Researcher: The target is a TfoX/Sxy family protein from Actinomycetota, possibly a single domain of it, and the binder is a nanobody.

Target: MAYDEKLADRVREELGARKNIDEIKMFGGLCFTLNGNMACGVRKDGLLVRVAVDEFEQLLKQPGAHTMDMMAGRTPKGFIVVDGASVSTKPTLKKWVARGVAMAAAMPPKAKGKAKVKKKK

Starting design: DVQLQESGGGLVQAGGSLRLSCAASGSISSFYVSGWWRQAPGKEREFVARIFESGTTRLADSVKGRFTISIDSAENTLALQMNRLKPEDTAVYYCFAAGSDAYWGQGTQVTVSS

Predicted starting complex, target first:
Amino acid sequence: MAYDEKLADRVREELGARKNIDEIKMFGGLCFTLNGNMACGVRKDGLLVRVAVDEFEQLLKQPGAHTMDMMAGRTPKGFIVVDGASVSTKPTLKKWVARGVAMAAAMPPKAKGKAKVKKKK
Amino acid sequence: DVQLQESGGGLVQAGGSLRLSCAASGSISSFYVSGWWRQAPGKEREFVARIFESGTTRLADSVKGRFTISIDSAENTLALQMNRLKPEDTAVYYCFAAGSDAYWGQGTQVTVSS
């Protein structure tokens, strides 16, 4: 699985010591979940961000933003990929990560009684 | 840390109106998204309405045409205007705001009698 490991470290720094963050490998990238809901991820082609469908078209106009290509050519309107160059500064990365975190945090936590969140030291 | 406090709940007859307010200790307009969720007895918390920093709003299908969400920047509050209330709207209503961090209020009870 190939993804930008330096960007992944920068995302870890932006998420900080937040509780209930897990990492999952998915679609050749690394995804960060909050309470079991995907917030953002790191792929070879950049930062993957959960977005509101209501804001999808507007956010695609941002520098370096483009649609997520999935298997079988599907393009979900709930996610945007942002080129690594377009999140090269801390403020730009922070803004995109915050959008994904906010959307994941707005979702109900996954209600599994025995599910345990994988913790990072 | 930002603290959120709801107010404006209460008992109202079906067909009536209530206006909920959510006061924030920090700037409510600085969050990427803020909104309202509700939880009825024995049910999971469900989405009601949200507003983004862009001004875009979204309401749950069950409340479209009856509820309106807005931000009053001068008073630093998030508001939910609830019209034509139904007994099915009875719930604890929670204020929510998120950006880099996420915050929930303690909730305010809304009870709609038939």

How does it sit?

Modeller: The structures and binding outcomes are all computational estimates, and none has been measured. Numbering is sequential along each chain, not an antibody scheme.

In CDR2, Arg50 forms a salt bridge with target Asp54, and Ser54 hydrogen-bonds to target Glu55. CDR1's Tyr32 also bonds to that glutamate and leans on the target helix spanning Lys94 to Ala106. The binder's Trp37, Phe96 and Ala98 cover that helix's alanines, while its Ser100 and Asp101 hold target Arg18.

Researcher: What does Y32P+S100G do?

Modeller: It is predicted to bind worse, with no reliable pose. Proline gives up the tyrosine's hydrogen bond and its packing on target Arg99, Ala102 and Met103, while glycine may loosen CDR3 near target Arg18. Either could be responsible.

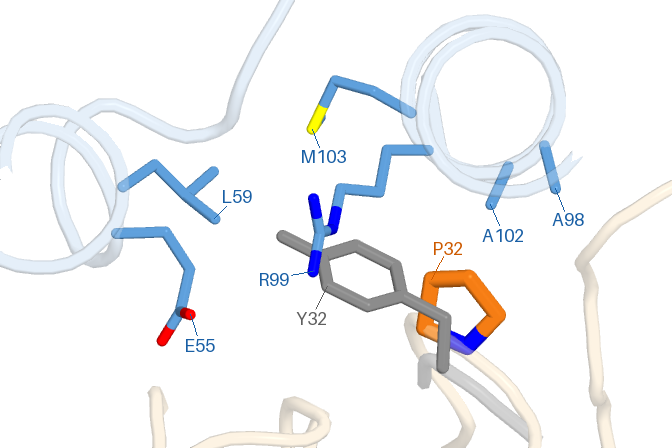
Y32P near target Glu55, Arg99 and Met103, with the old side chain gray, the new one orange and target residues blue. Here and below, any dashes link polar atoms that lie close in one sampled model; the text goes by what most predictions agree on, which may be fewer bonds.

Researcher: And T56I, in CDR2?

Modeller: Predicted binding is worse. Binder Thr56 rests against target Asp54, and isoleucine replaces its hydroxyl with hydrocarbon. The complex is too uncertain to show why that hurts here.

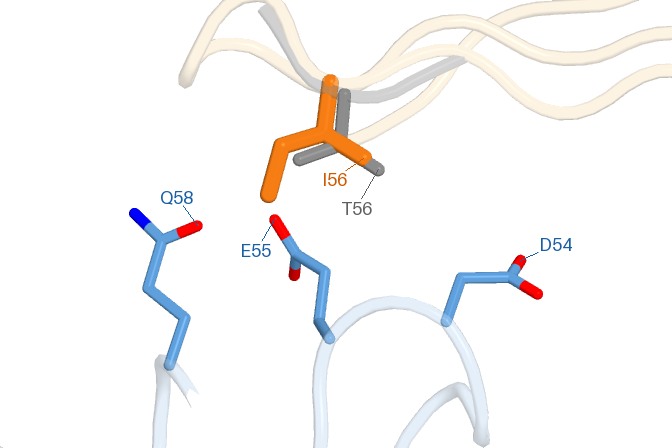
T56I beside target Asp54, Glu55 and Gln58.

Researcher: How does Y32W+G99Y fare?

Modeller: It is predicted to bind far worse, and its placement is unclear. Tryptophan lacks the tyrosine's hydroxyl, and a ring replaces CDR3's Gly99, which just brushes target Ala98, Val101 and Ala102. Crowding against the helix is plausible.

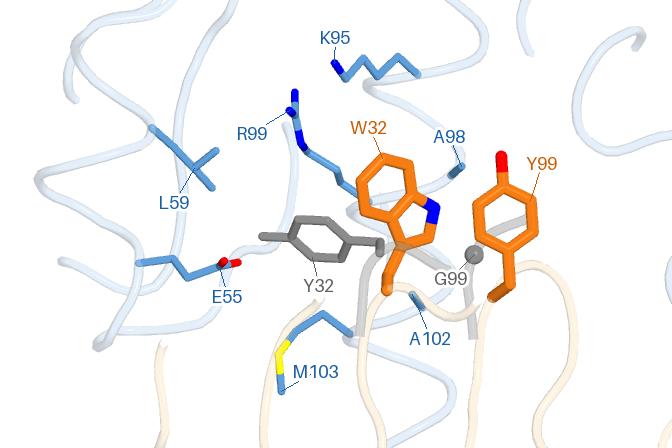
Y32W+G99Y with target Glu55, Ala98, Arg99 and Ala102.

Researcher: What about Y32E+R58Y+S100D?

Modeller: Far worse in the prediction, without a dependable pose. Binder position 32 brings an acid toward target Glu55, position 58 loses a positive charge beside target Asp54, and CDR3 gains another acid. The charges may be mismatched, but the edits cannot be separated.

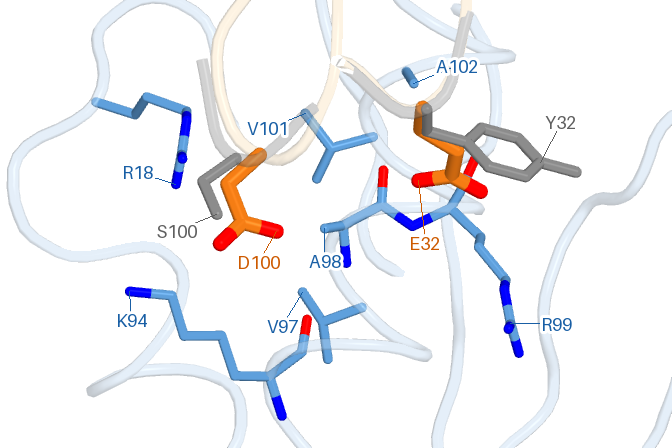
Y32E and S100D laid onto the parent's pose, near target Arg18, Lys94 and Arg99.

Researcher: Take F52L+R58K+S100Y.

Modeller: That is predicted to bind worse. It shrinks two CDR2 side chains lying against target Asp54 and puts a large ring near target Arg18. No trustworthy pose emerges to show which matters.

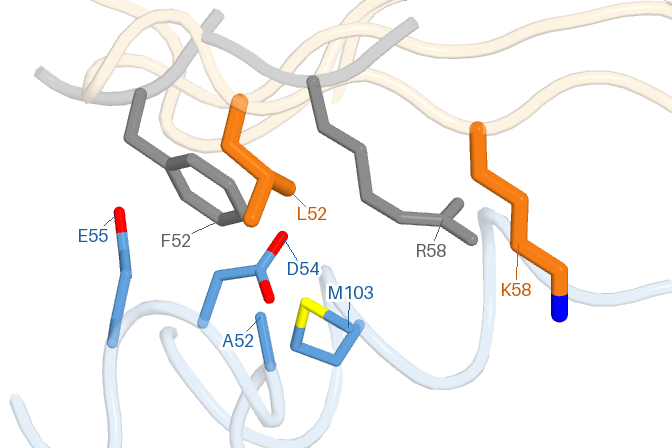
F52L and R58K with target Ala52, Asp54, Glu55 and Met103.

Researcher: And E53Y+G99I+A102I?

Modeller: Expected binding is far worse, with the docking unresolved. All three original residues only graze the target, and all grow. The binder may lack room there, and it also loses an acid near target Lys95 and Arg99. The starting design remains the parent.

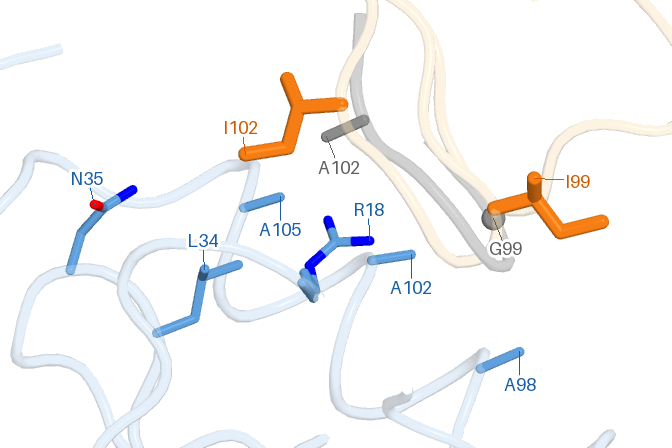
G99I and A102I near target Arg18, Ala98, Ala102 and Ala105.

Researcher: What does F52L do alone?

Modeller: It is predicted to bind about the same and is not kept. The phenylalanine touches target Ala52, Asp54, Glu55 and Met103, whereas leucine reaches only Glu55. Binder Arg58 also leaves target Asp54. The ring's broader coverage seems dispensable.

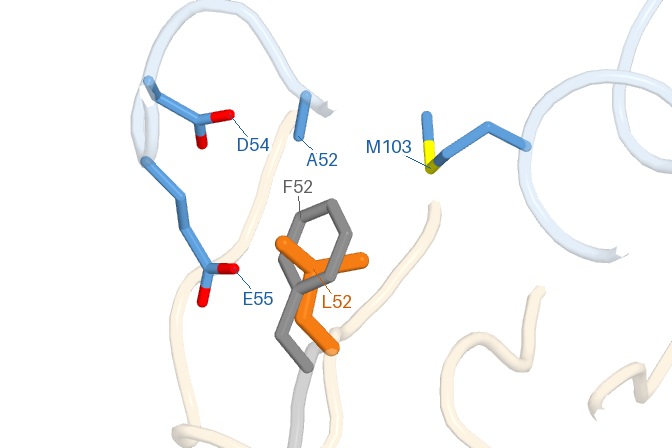
F52L among target Ala52, Asp54, Glu55 and Met103.

Researcher: And the combination F52L+T56I+R58K?

Modeller: It is predicted to bind better and becomes the parent. Binder Leu52 sits on target Glu55, and Ile56 spans both target acids where threonine met only Asp54. Binder Lys58 hardly reaches that aspartate.

Hydrocarbon can pack along an acidic side chain's carbons while leaving its charge exposed. Since T56I alone scores as a loss, isoleucine may need the smaller neighbours, although R58K's share is unknown.

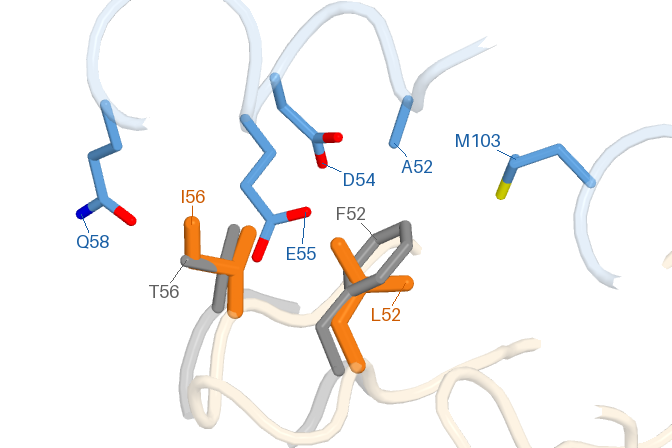
F52L and T56I against target Asp54, Glu55 and Gln58.

Researcher: What comes of Y32E+S54G+S100N?

Modeller: The prediction is far worse binding, with no settled pose. The binder loses both side chains that hydrogen-bond to target Glu55 and places a like charge nearby. That is a plausible cause, though the CDR3 asparagine may contribute.

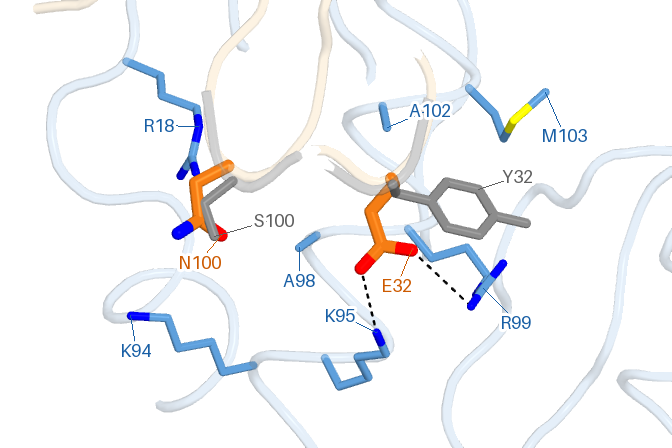
Y32E and S100N with target Arg18, Lys94, Arg99 and Met103.

Researcher: How about F96L, at the base of CDR3?

Modeller: It is predicted to bind better and is carried forward. Phenylalanine covers target Ala105 and Ala106, while leucine keeps only Ala106. Contacts alone do not explain the gain, but a smaller side chain may seat more easily on this flat surface.

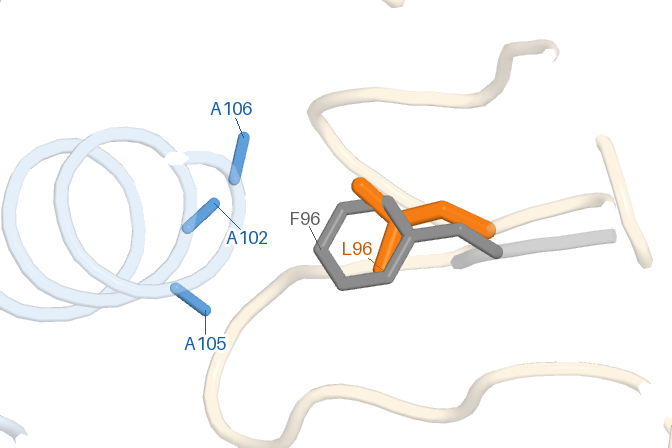
F96L facing target Ala102, Ala105 and Ala106.

Researcher: And V33L, in CDR1?

Modeller: Predicted binding is better, so this joins the parent. Valine packs against target Ala102, whereas leucine only skims Ala102 and Met103. Binder Tyr32 also loses touch with that methionine. The contacts offer no clear reason for the improvement.

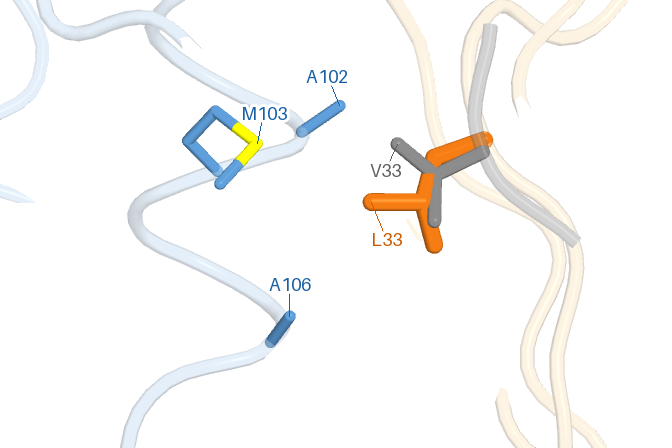
V33L near target Ala102, Met103 and Ala106.

Researcher: What happens with I56N+A98L+S100L?

Modeller: It is predicted to bind far worse, despite new contacts. Binder Asn56 trades packing on both target acids for a hydrogen bond to Asp54's backbone. Binder Leu100 keeps the backbone bond to target Arg18 and adds packing on target Lys94, Val97 and Ala98.

Binder Leu98 spreads from target Ala102 to Ala105 and Ala106, while the binder's Leu96 loses its hold there. Crowding or the lost CDR2 packing could be the cost.

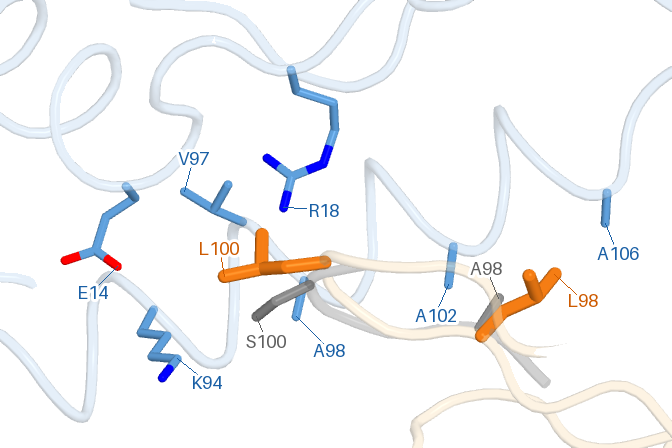
A98L and S100L with target Arg18, Lys94, Val97, Ala102 and Ala106.

Researcher: And S34V+S100I?

Modeller: This pair is predicted to bind better and makes the new parent. Binder Ile100 retains the backbone bond to target Arg18 and nestles against target Glu14, Lys94, Val97 and Ala98, a partly nonpolar patch serine leaves uncovered.

Binder position 34 has no consistent target contact before or after. Isoleucine thus offers the visible explanation, but valine could help internally. The similar packing by Leu100 suggests the previous step's trouble lies in its other edits.

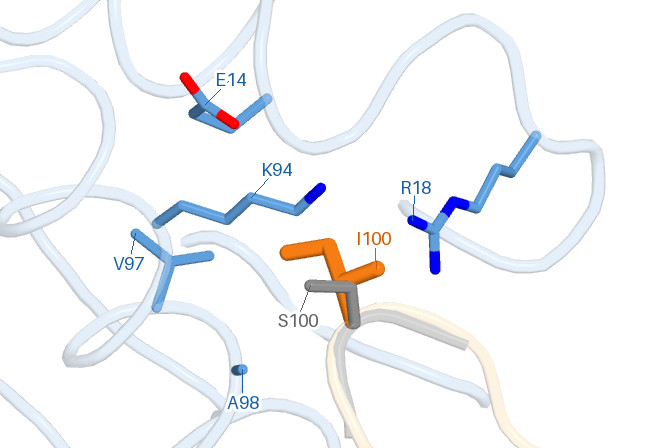
S100I among target Glu14, Arg18, Lys94, Val97 and Ala98.

Researcher: What about L52R+D101Y+A102V?

Modeller: It is expected to bind far worse. Binder Arg52 gains salt bridges to target Asp54 and Glu55, and binder Val102 settles on target Ala105. However, Tyr101 merely packs on target Arg18, without the aspartate's salt bridge.

The binder's Tyr32 and Ile56 also lose packing on the target acids, and the parent's bridge from Glu53 to target Lys95 breaks. The new charge pairs apparently do not repay the disruption.

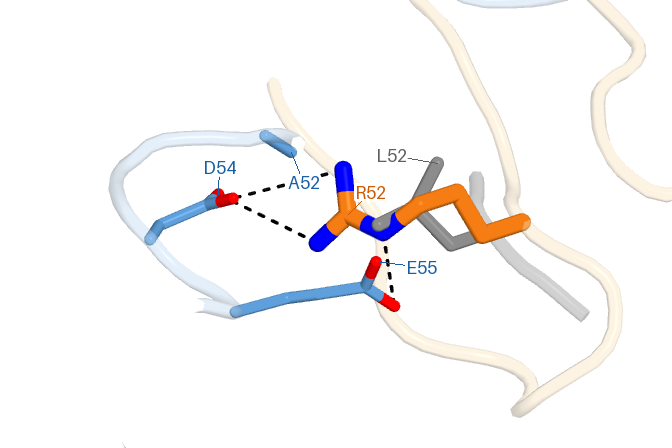
L52R beside target Ala52, Asp54 and Glu55.

Researcher: And D101G?

Modeller: Predicted binding is essentially unchanged, and the parent stays. The salt bridge to target Arg18 disappears, leaving only a glancing contact. Perhaps water competes well for that pair. Its loss alone probably does not explain the previous step.

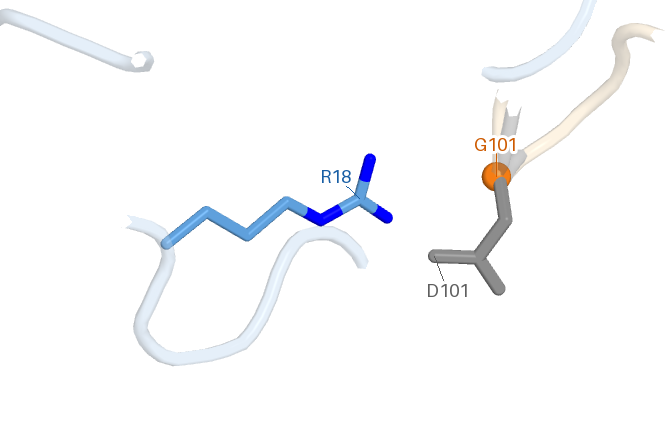
D101G next to target Arg18.

Researcher: How does Y32Q fare?

Modeller: It is predicted to bind about as well and is not adopted. Glutamine gives up the tyrosine's contacts with target Glu55 and Ala102, and lies on target Ala98 and Arg99. CDR2 may compensate: Leu52 reaches target Ala52, Glu53 pairs with target Arg99, and Ser54 gains a backbone hydrogen bond with target Glu55. So the ring is not essential.

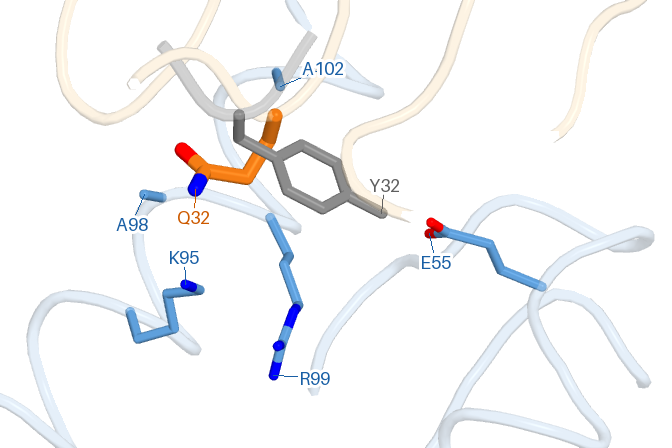
Y32Q with target Glu55, Ala98, Arg99 and Ala102.

Researcher: What does L52D do?

Modeller: It is predicted to bind far worse, with no convincing pose. A carboxylate replaces the leucine resting on target Glu55, close to target Asp54. Repulsion is the likely reason.

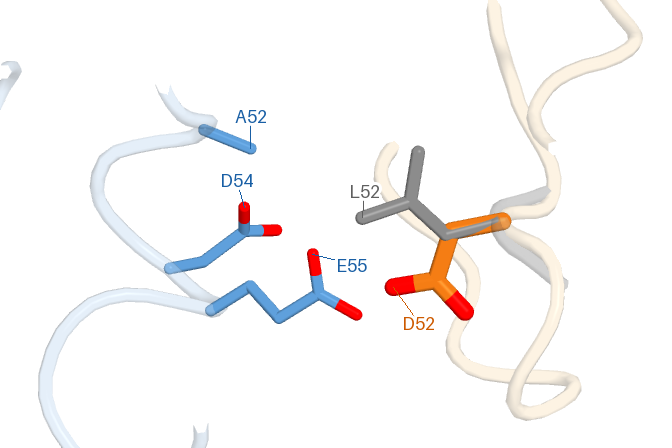
L52D laid onto the parent's pose, near target Ala52, Asp54 and Glu55.

Researcher: And L52F+D101G?

Modeller: Modelled binding is worse. Since D101G alone is neutral, suspicion falls on the phenylalanine. It adds contact with target Ala52, but binder Ile56 comes off both target acids. Binder Glu53 switches from target Lys95 to Arg99, and the binder's Leu33 and Lys58 gain some packing. Leucine probably suits position 52 because it leaves room for Ile56.

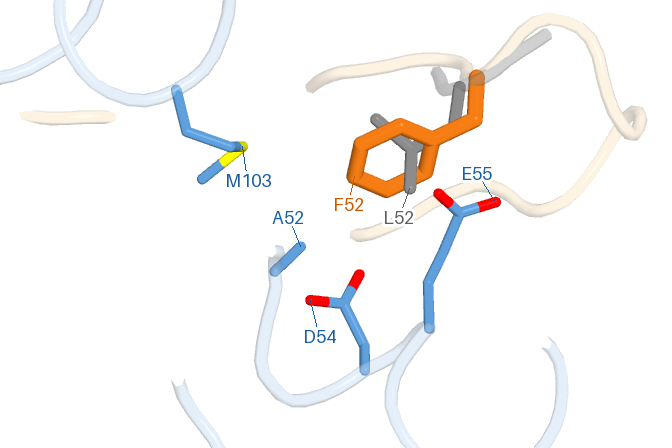
L52F with target Ala52, Asp54, Glu55 and Met103.

Researcher: Which design comes out best?

Modeller: The one carrying V33L+S34V+F52L+T56I+R58K+F96L+S100I. It is predicted to bind far better than the start, with a confidently modelled interface.

Final design: DVQLQESGGGLVQAGGSLRLSCAASGSISSFYLVGWWRQAPGKEREFVARILESGITKLADSVKGRFTISIDSAENTLALQMNRLKPEDTAVYYCLAAGIDAYWGQGTQVTVSS

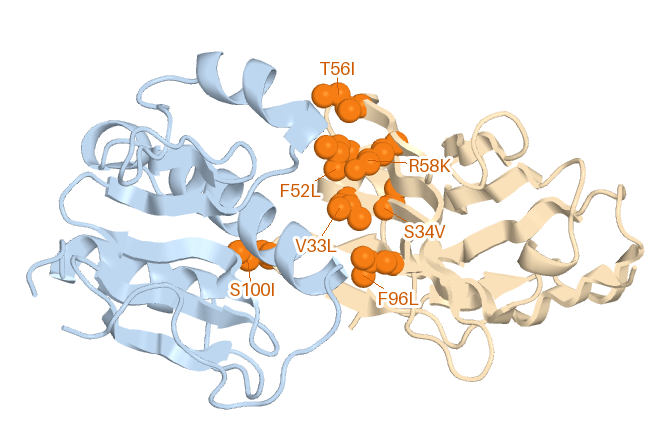
The final complex, with the target pale blue, the binder pale orange and side chains that differ from the start as orange spheres.

Researcher: So what does this target want from a binder?

Modeller: Around target Asp54 and Glu55, the predictions favor binder Leu52 and Ile56 packing together, with Arg50 and Ser54 supplying polar partners and Glu53 pairing with target Lys95. Along the target's alanine-rich helix, they favor leucine at binder positions 33 and 96, alongside Trp37 and a small Ala98. Binder Ile100, accompanied by Val34, covers the patch around target Val97 while keeping its backbone bond to target Arg18.

Binder position 32 accepts tyrosine or glutamine, and the salt bridge from position 101 appears optional. The predictions disfavor an acid at binder position 52, or a ring there once Ile56 is present. Acid at 32 and bulk at 98, 99 or 102 also look unwise, though these appear only in combined edits. Throughout, side chains that fit with their neighbours seem to matter more than added contacts.